Side-chain swaps in an antibody Fv against an Austropuccinia psidii gag domain-containing protein

The starting design was an antibody Fv whose heavy and light loops sat against a helix and adjoining loop of a retrotransposon gag domain-containing protein from Austropuccinia psidii MF-1. All complexes were modelled, and the binding outcomes drawn from them were predicted rather than measured.

Target sequence: MDIQNESLSSEKEALKQLPEPSSWPKFSRTGEYDHMELIDYIYGLFIYVPSISDYWITARLNKAFKGHASIWYTKMKQIHGRRNWPWWKSEIIKEDSKGTWI

Starting design: VH: QVQLLQSGAELVRPGSSVKISCKASGYLRTSDIIHWVKQRPGQGLEWIGQISASGRLLHYNGNFRDKATLTADKSSSTAYMHLSSLTSEDSAVYFCARVTREPPYMYYWGQGTLVTVSA VL: DIQMTQSPASLSVSVGETVTITCRASENISDYFIWYQQKQGKSPQLLVYAASNLVDGVPSRFSGSGSGTQYSLKINSLQSEDFGSYYCQHYYNLPRTFGAGTKLEIK

Computed backbone of the complex, before any changes:
Amino acid sequence: MDIQNESLSSEKEALKQLPEPSSWPKFSRTGEYDHMELIDYIYGLFIYVPSISDYWITARLNKAFKGHASIWYTKMKQIHGRRNWPWWKSEIIKEDSKGTWI
Amino acid sequence: QVQLLQSGAELVRPGSSVKISCKASGYLRTSDIIHWVKQRPGQGLEWIGQISASGRLLHYNGNFRDKATLTADKSSSTAYMHLSSLTSEDSAVYFCARVTREPPYMYYWGQGTLVTVSA
Amino acid sequence: DIQMTQSPASLSVSVGETVTITCRASENISDYFIWYQQKQGKSPQLLVYAASNLVDGVPSRFSGSGSGTQYSLKINSLQSEDFGSYYCQHYYNLPRTFGAGTKLEIK
Repeated sequence: MDIQNESLSSEKEALKQLPEPSSWPKFSRTGEYDHMELIDYIYGLFIYVPSISDYWITARLNKAFKGHASIWYTKMKQIHGRRNWPWWKSEIIKEDSKGTWI
Repeated sequence: QVQLLQSGAELVRPGSSVKISCKASGYLRTSDIIHWVKQRPGQGLEWIGQISASGRLLHYNGNFRDKATLTADKSSSTAYMHLSSLTSEDSAVYFCARVTREPPYMYYWGQGTLVTVSA
Repeated sequence: DIQMTQSPASLSVSVGETVTITCRASENISDYFIWYQQKQGKSPQLLVYAASNLVDGVPSRFSGSGSGTQYSLKINSLQSEDFGSYYCQHYYNLPRTFGAGTKLEIK
């Protein structure tokens, strides 16, 4: 068996082990699922299957937002492009401290 | 600091069930993952599964999918493992262990719960 | 599932000796690898994470090394408190699996 094929098979198996992104809890600026619960959930994904790349999760981060928070997320992604989780965590905390999510 | 306190030893009959608790002395974050591990007498460690404190992230070792049921109650900072249809093969010490996000990969282990299945 | 093959199963050694325990993963685990120590009748305790990172408070005579599929734990100048069992574990994906363990006994 090709070593490269085995590595790809292992990565595909790891990806299947995460909850489907469409099923992730969705943050809005209102309700009991607040920005710290969002941050905690995303950290949970990184610990749950640690070999999953930062980019795989952050590229799908839109699936963790709804309502006005989703509009904010879309704007931030358009302005700043590809960013890692530490960057997104920092921006989420900053936006919440402003009280402006819209 | 955070300690994990497990429920006490169980002496049970074949065919019965048992529920083991694992209580954190401190606050459990949503992202905290509780692992469960089996160790038969004089033998090595076997991973049973993991569950987040919120219960949202859950995975079983396939060998235990029909044996163990993991739950968590964040408000009481307690995780539970229910073992069903017990046989002598289930006699073991069962450990819980907590993993936090910061620092990543820090493991805090409970003291273990001895389950003895005896006719 | 990824299998972890740990060797040796046991060692009988004297205080002051240097020992090496090895663990082979059935596939590349990219340093998602842990060493545990377990004293008789106690819970396992973390020694090394990410293959080579020593947990705070673990004596510097312990060191982890390796990459890919081959990993080692080295104990320099063994002390009396180092006797017990050692287990490797991967955390690359699910399920997590352990090596069979190495029992380190006093000669």

With each chain numbered sequentially, the heavy loops lay along the target helix from E37 to Y48. The light loops met the end of that helix, the following loop through S51, and target S10 and Q17. Each step was made on the working design, the best so far, and compared with it.

The first step combined heavy T30A, S31D and L58A. Heavy T30 had hydrogen-bonded to target E37 and touched D40, heavy S31 had rested on target D40 and Y43, and the heavy L58 backbone had bonded to target Y48. Computed binding went down sharply, and the swaps were dropped. No reliable pose emerged. An aspartate beside target D40 may have been repelled, although its effect was not isolated.

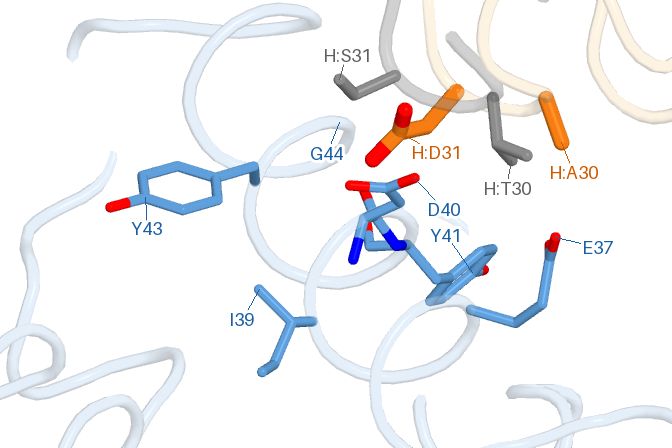
Heavy S31D and T30A are overlaid on the earlier pose near target E37, D40 and Y43, with old side chains gray, new ones orange and target residues blue. Dashes in these pictures mark polar contacts in a single prediction; some don't hold up in repeat predictions, and the text doesn't count them.

Light L94N replaced a leucine that lay against target Q17, Y48 and V49 and bonded to Q17 through its backbone. The modelled interface improved greatly, and this became the working design. The asparagine kept that bond and added one to the target Y48 backbone, while light N93 came against target Q17. Pairing with a polar backbone group probably suited this spot better than hydrophobic contact.

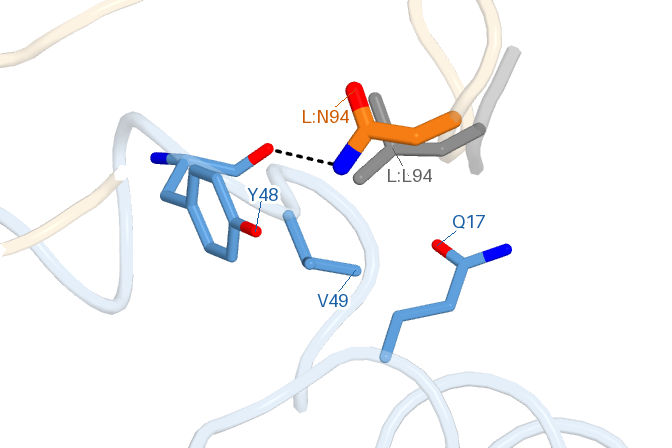
Light L94N is shown with target Q17, Y48 and V49.

Light Y92F removed the hydroxyl from a tyrosine that touched target S51 and held it through backbone hydrogen bonds. The variant ranked about level and was not kept. Those contacts persisted, suggesting that the hydroxyl added little.

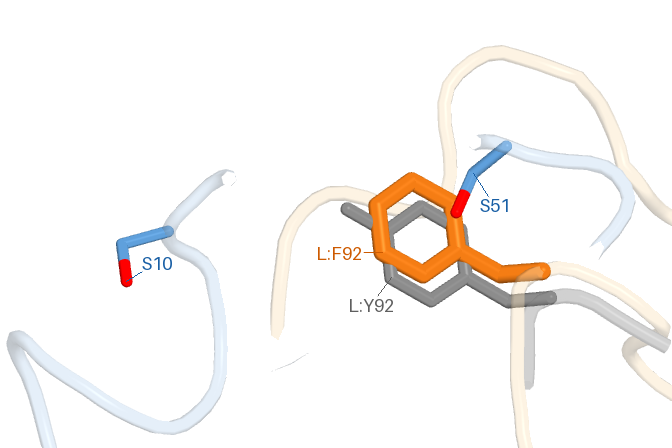
Light Y92F appears beside target S10 and S51.

Heavy I33F enlarged a side chain resting on target I47 and Y48. Computed binding went up, and the swap was carried forward. The phenylalanine kept both neighbours and also reached target G44, plausibly filling the hollow that a glycine leaves on a helix.

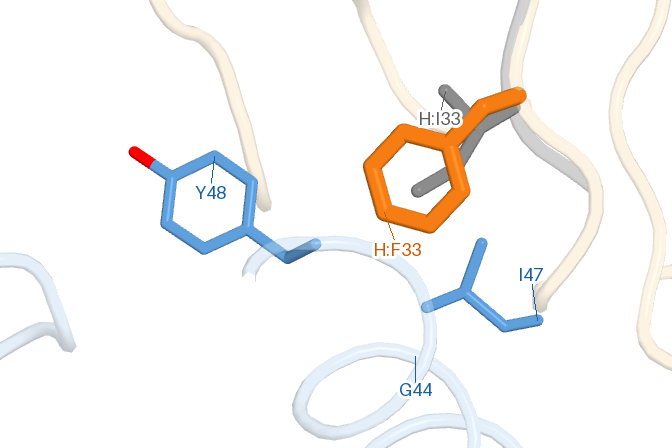
Heavy I33F is drawn with target G44, I47 and Y48.

The next step joined heavy P104K with light Y91R and Y92L. The proline had no persistent contact, light Y91 lay on target P50, and light Y92 met target S10 and S51. The variant ranked far lower and was discarded. It could not be placed with confidence, so loss of the ring against P50 was only one possible cause.

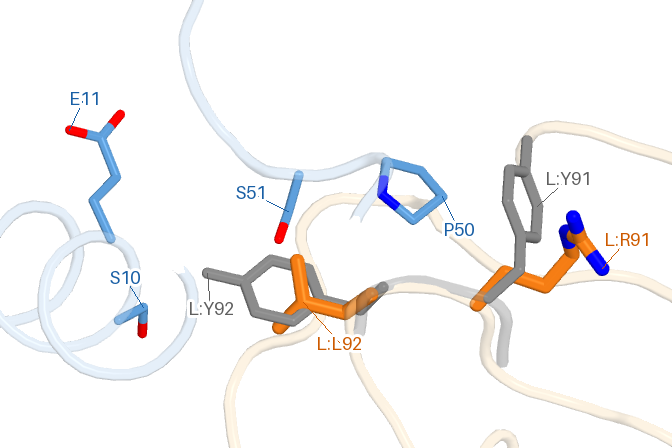
Light Y91R and Y92L are overlaid on the earlier pose near target S10, P50 and S51.

Heavy L57I and H59F came with light Y32W. Heavy L57 had nestled among target P19, Y41, G44, L45 and Y48, and heavy H59 against target Y48. Light Y32 had touched target P50 and S51 and bonded to the P50 backbone. The modelled interface deteriorated severely, and none was retained. The isoleucine missed P19 and L45, the tryptophan lacked the bond to P50, and heavy Q50 lost its bond to the Y48 backbone, though the phenylalanine still met Y48. Any of these losses could have contributed.

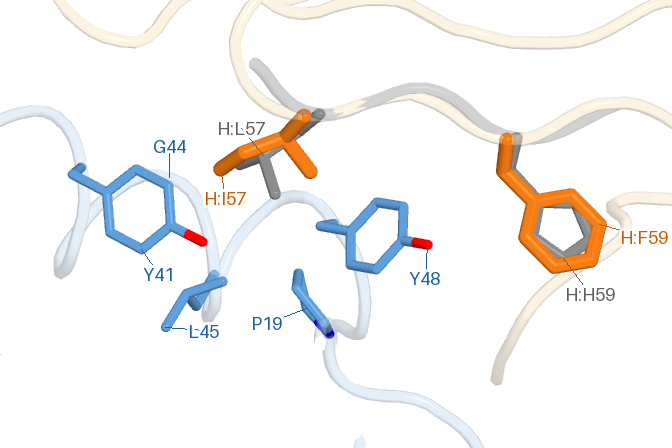
Heavy L57I and H59F are shown among target P19, Y41, G44, L45 and Y48.

Light F33L, N94L and R96L were made together. Light F33 had no regular target contact, light N94 bonded to target Q17 and Y48, and light R96 bonded to the target I47 and Y48 backbones while touching P50. Computed binding went down steeply, leaving the working design unchanged. Both side chains' bonds to the target backbone vanished, as did the light N93 contact with Q17. These losses apparently outweighed a new hydrogen bond from heavy H59 to target Y48 and a salt bridge from heavy K74 to target E37.

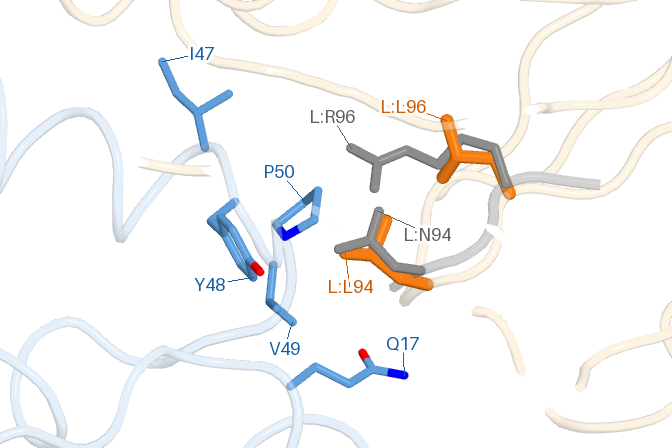
Light N94L and R96L appear with target Q17, I47, Y48 and P50.

Heavy R101L replaced an arginine that lay on target Y43 and I47. Initially salt-bridged to target D40, it now sat near the like charge of target K89. Computed binding hardly moved, and the arginine stayed. Leucine preserved the Y43 and I47 contacts, suggesting that nonpolar surface mattered more here than charge.

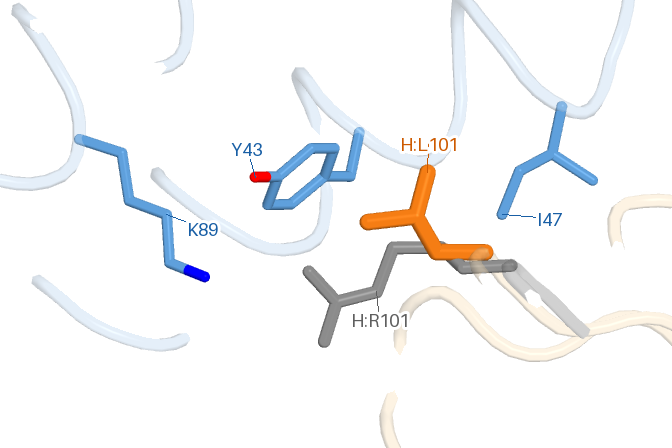
Heavy R101L is drawn beside target Y43, I47 and K89.

Light R96W exchanged the arginine bonded to the target I47 and Y48 backbones for tryptophan. This ranked far lower and was set aside. Only the contact with target P50 survived, and the bulky ring may have fitted too poorly to offset the lost bonds.

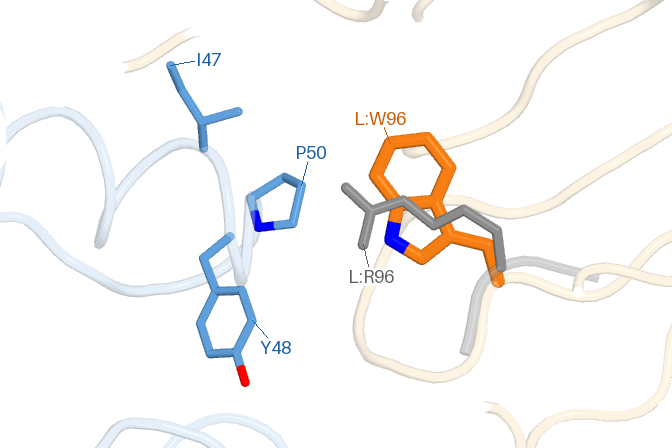
Light R96W is shown with target I47, Y48 and P50.

Light N94S shortened the residue bonded to target Q17 and Y48. The modelled interface deteriorated markedly, so asparagine remained. Serine kept only the backbone bond to Q17. Heavy Q50 and light R96 also lost their bonds to target Y48, and the arginine left P50, implying that asparagine's reach helped organize a wider network.

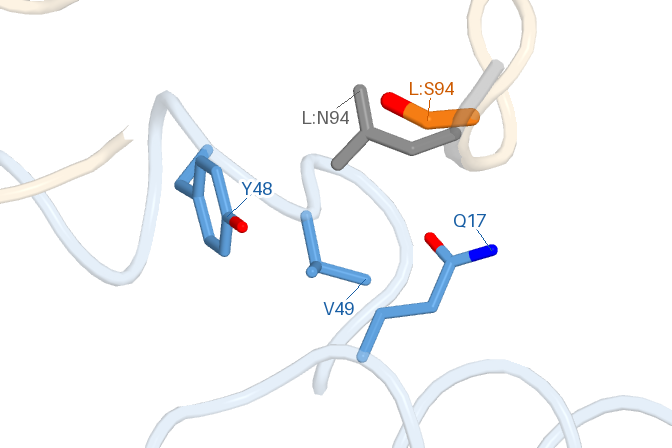
Light N94S appears near target Q17, Y48 and V49.

Heavy L58I altered a residue that bonded to target Y48 through its own backbone. The ranking was essentially unchanged, and leucine was retained. The bond survived, as expected of a contact that did not use the side chain.

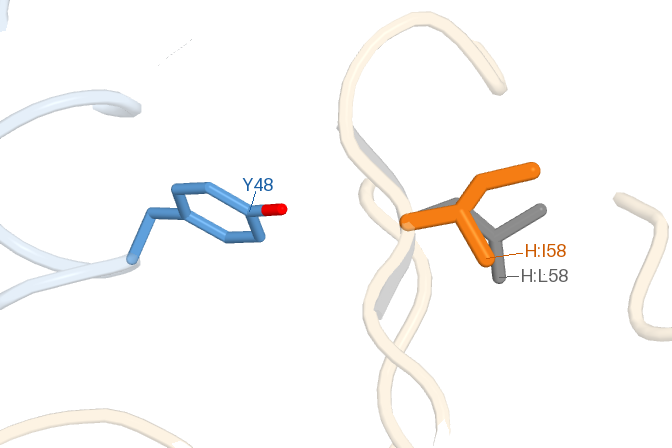
Heavy L58I is drawn next to target Y48.

Light R96F again replaced the arginine that engaged target I47, Y48 and P50. Computed binding held steady, and the swap was not adopted. Like tryptophan, phenylalanine touched only P50, but new hydrogen bonds joined light E27 to target S10 and light N94 to target Q17. The smaller ring perhaps permitted compensation that tryptophan did not.

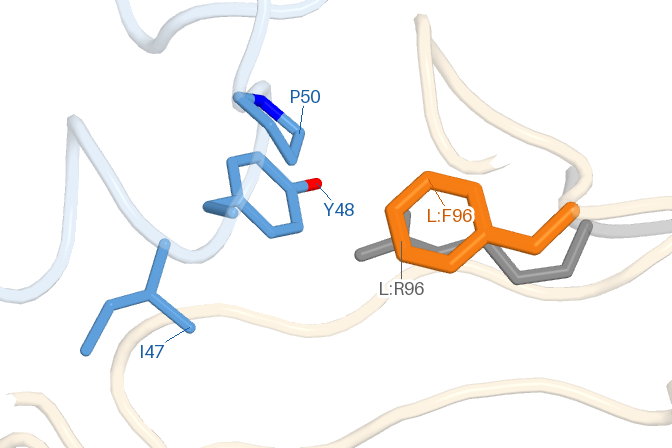
Light R96F is shown beside target I47, Y48 and P50.

Heavy T30K and R56F were combined with light Y92D. The threonine had touched target D40, the arginine target P25, Y33 and Y41, and the tyrosine target S10 and S51. The result ranked much lower and was dropped. Without a dependable pose, contacts could not explain the decline.

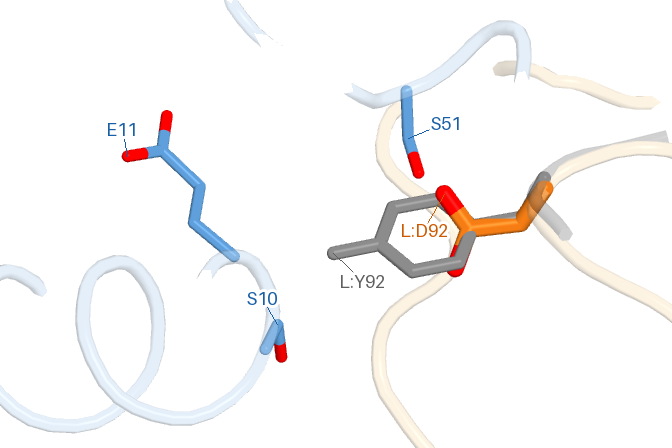
Light Y92D is overlaid on the earlier pose near target S10, E11 and S51.

Heavy R29Y accompanied light Y92L and R96A. Heavy R29 had no lasting contact, light Y92 met target S10 and S51, and light R96 engaged target I47, Y48 and P50. Computed binding went down, and the working design stood. Leucine preserved the S51 interactions but left S10, while alanine made no stable contact. Losing the arginine was a plausible cause, perhaps softened by an added bond from light N94 to target Q17.

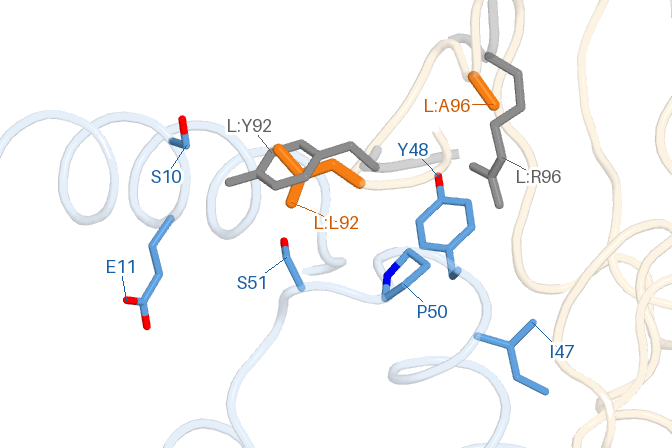
Light Y92L and R96A appear with target S10, I47, Y48, P50 and S51.

Heavy T30Y put a ring in place of the threonine touching target D40. The modelled interface was no better or worse, and the swap was left out. Tyrosine also reached target E37, but uncharged contact with this acidic patch seemed to add little.

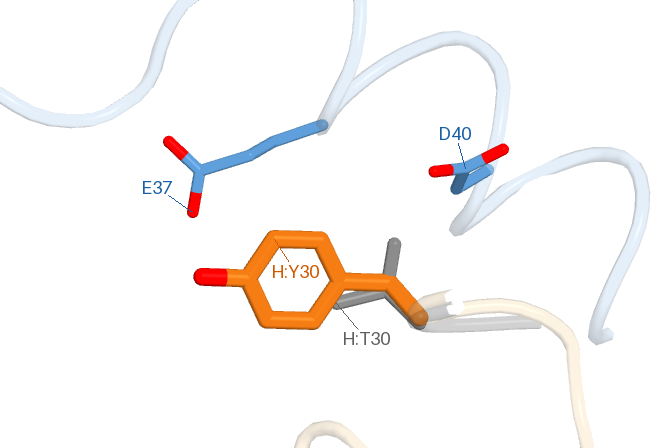
Heavy T30Y is drawn with target E37 and D40.

Heavy T30R and P103R were introduced with light Y92F. The threonine had touched target D40, the proline nothing consistently, and the tyrosine target S10 and S51. The variant ranked higher, and all three swaps entered the working design. Heavy R30 lay against target E37 and formed a salt bridge with D40, heavy R103 found no steady partner, and light F92 kept the S51 interactions. Since Y92F alone had been neutral, the salt bridge was the likeliest explanation, though neither heavy swap was tested separately.

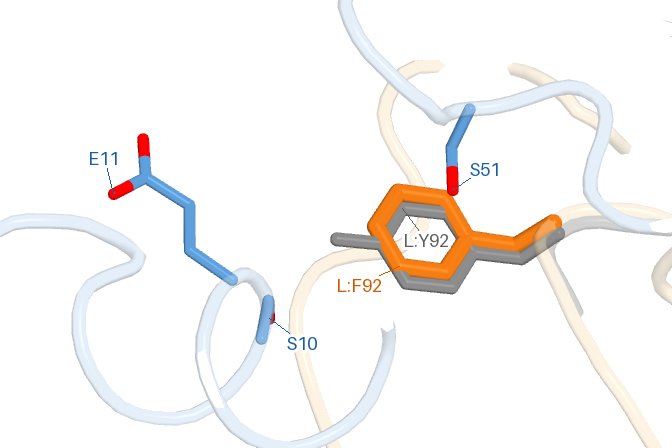
Light Y92F is shown near target S10, E11 and S51.

Heavy T100I was tried with light N93D and R96K. The threonine had grazed target I47, the asparagine had rested on target Q17, and the arginine had engaged target I47, Y48 and P50. Computed binding went far down, and the set was rejected. No trustworthy pose was obtained. Lysine may have failed to reproduce arginine's branched hydrogen bonding, but the cause remained unresolved.

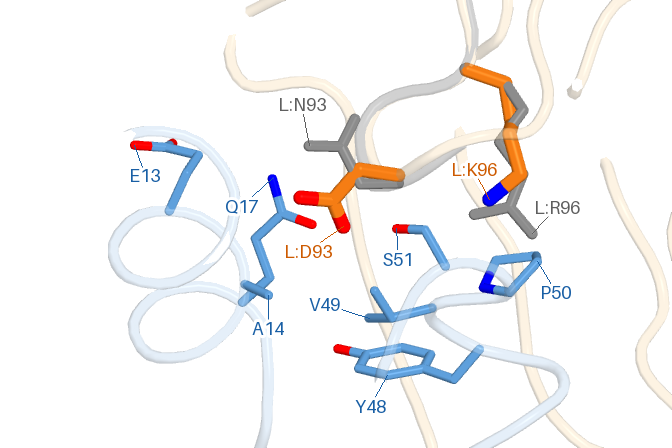
Light N93D and R96K are overlaid on the earlier pose near target E13, Q17, Y48 and P50.

Heavy P104A replaced a proline that only brushed target P50. It ranked about the same and was not taken up. Alanine made fuller contact with P50, evidently to little effect.

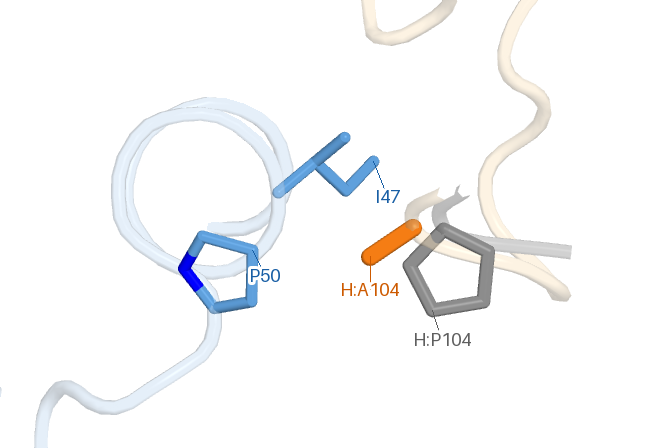
Heavy P104A appears beside target I47 and P50.

The best design overall carried heavy T30R, I33F and P103R with light Y92F and L94N. It ranked far higher than the start, and its interface was predicted with confidence.

Final design: VH: QVQLLQSGAELVRPGSSVKISCKASGYLRRSDFIHWVKQRPGQGLEWIGQISASGRLLHYNGNFRDKATLTADKSSSTAYMHLSSLTSEDSAVYFCARVTRERPYMYYWGQGTLVTVSA VL: DIQMTQSPASLSVSVGETVTITCRASENISDYFIWYQQKQGKSPQLLVYAASNLVDGVPSRFSGSGSGTQYSLKINSLQSEDFGSYYCQHYFNNPRTFGAGTKLEIK

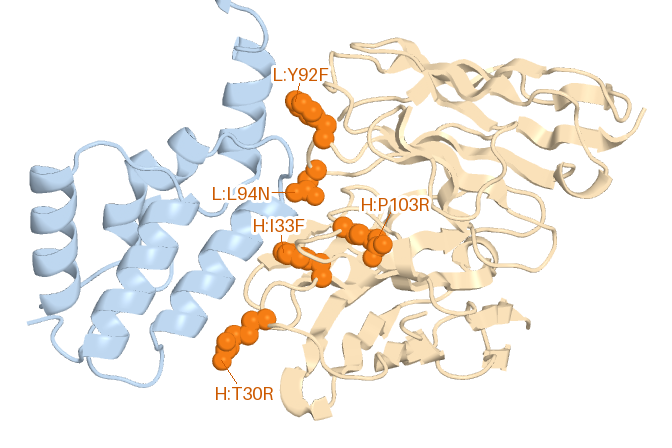
The final complex is shown with the target pale blue, the binder pale orange and side chains that differ from the start as orange spheres.

The predictions favored a binder that covered the target helix around G44, I47 and Y48 and hydrogen-bonded to the backbone at its end. The clearest preferences were asparagine at light 94, where leucine and serine ranked far lower, and phenylalanine at heavy 33. Heavy Q50 and light R96 supplied further bonds to that backbone, and phenylalanine could stand in for the arginine whereas tryptophan could not.

Less directly, combined swaps favored arginine at heavy 30 against target E37 and D40, leucine at heavy 57 reaching target P19 and L45, and tyrosines at light 32 and 91 around target P50. Heavy 58 and light 92 bonded through their backbones and accepted conservative swaps, and heavy 101 tolerated leucine. Every set that introduced an aspartate, at heavy 31, light 92 or light 93, ranked far lower, so the predictions tentatively argued against adding negative charge at the interface.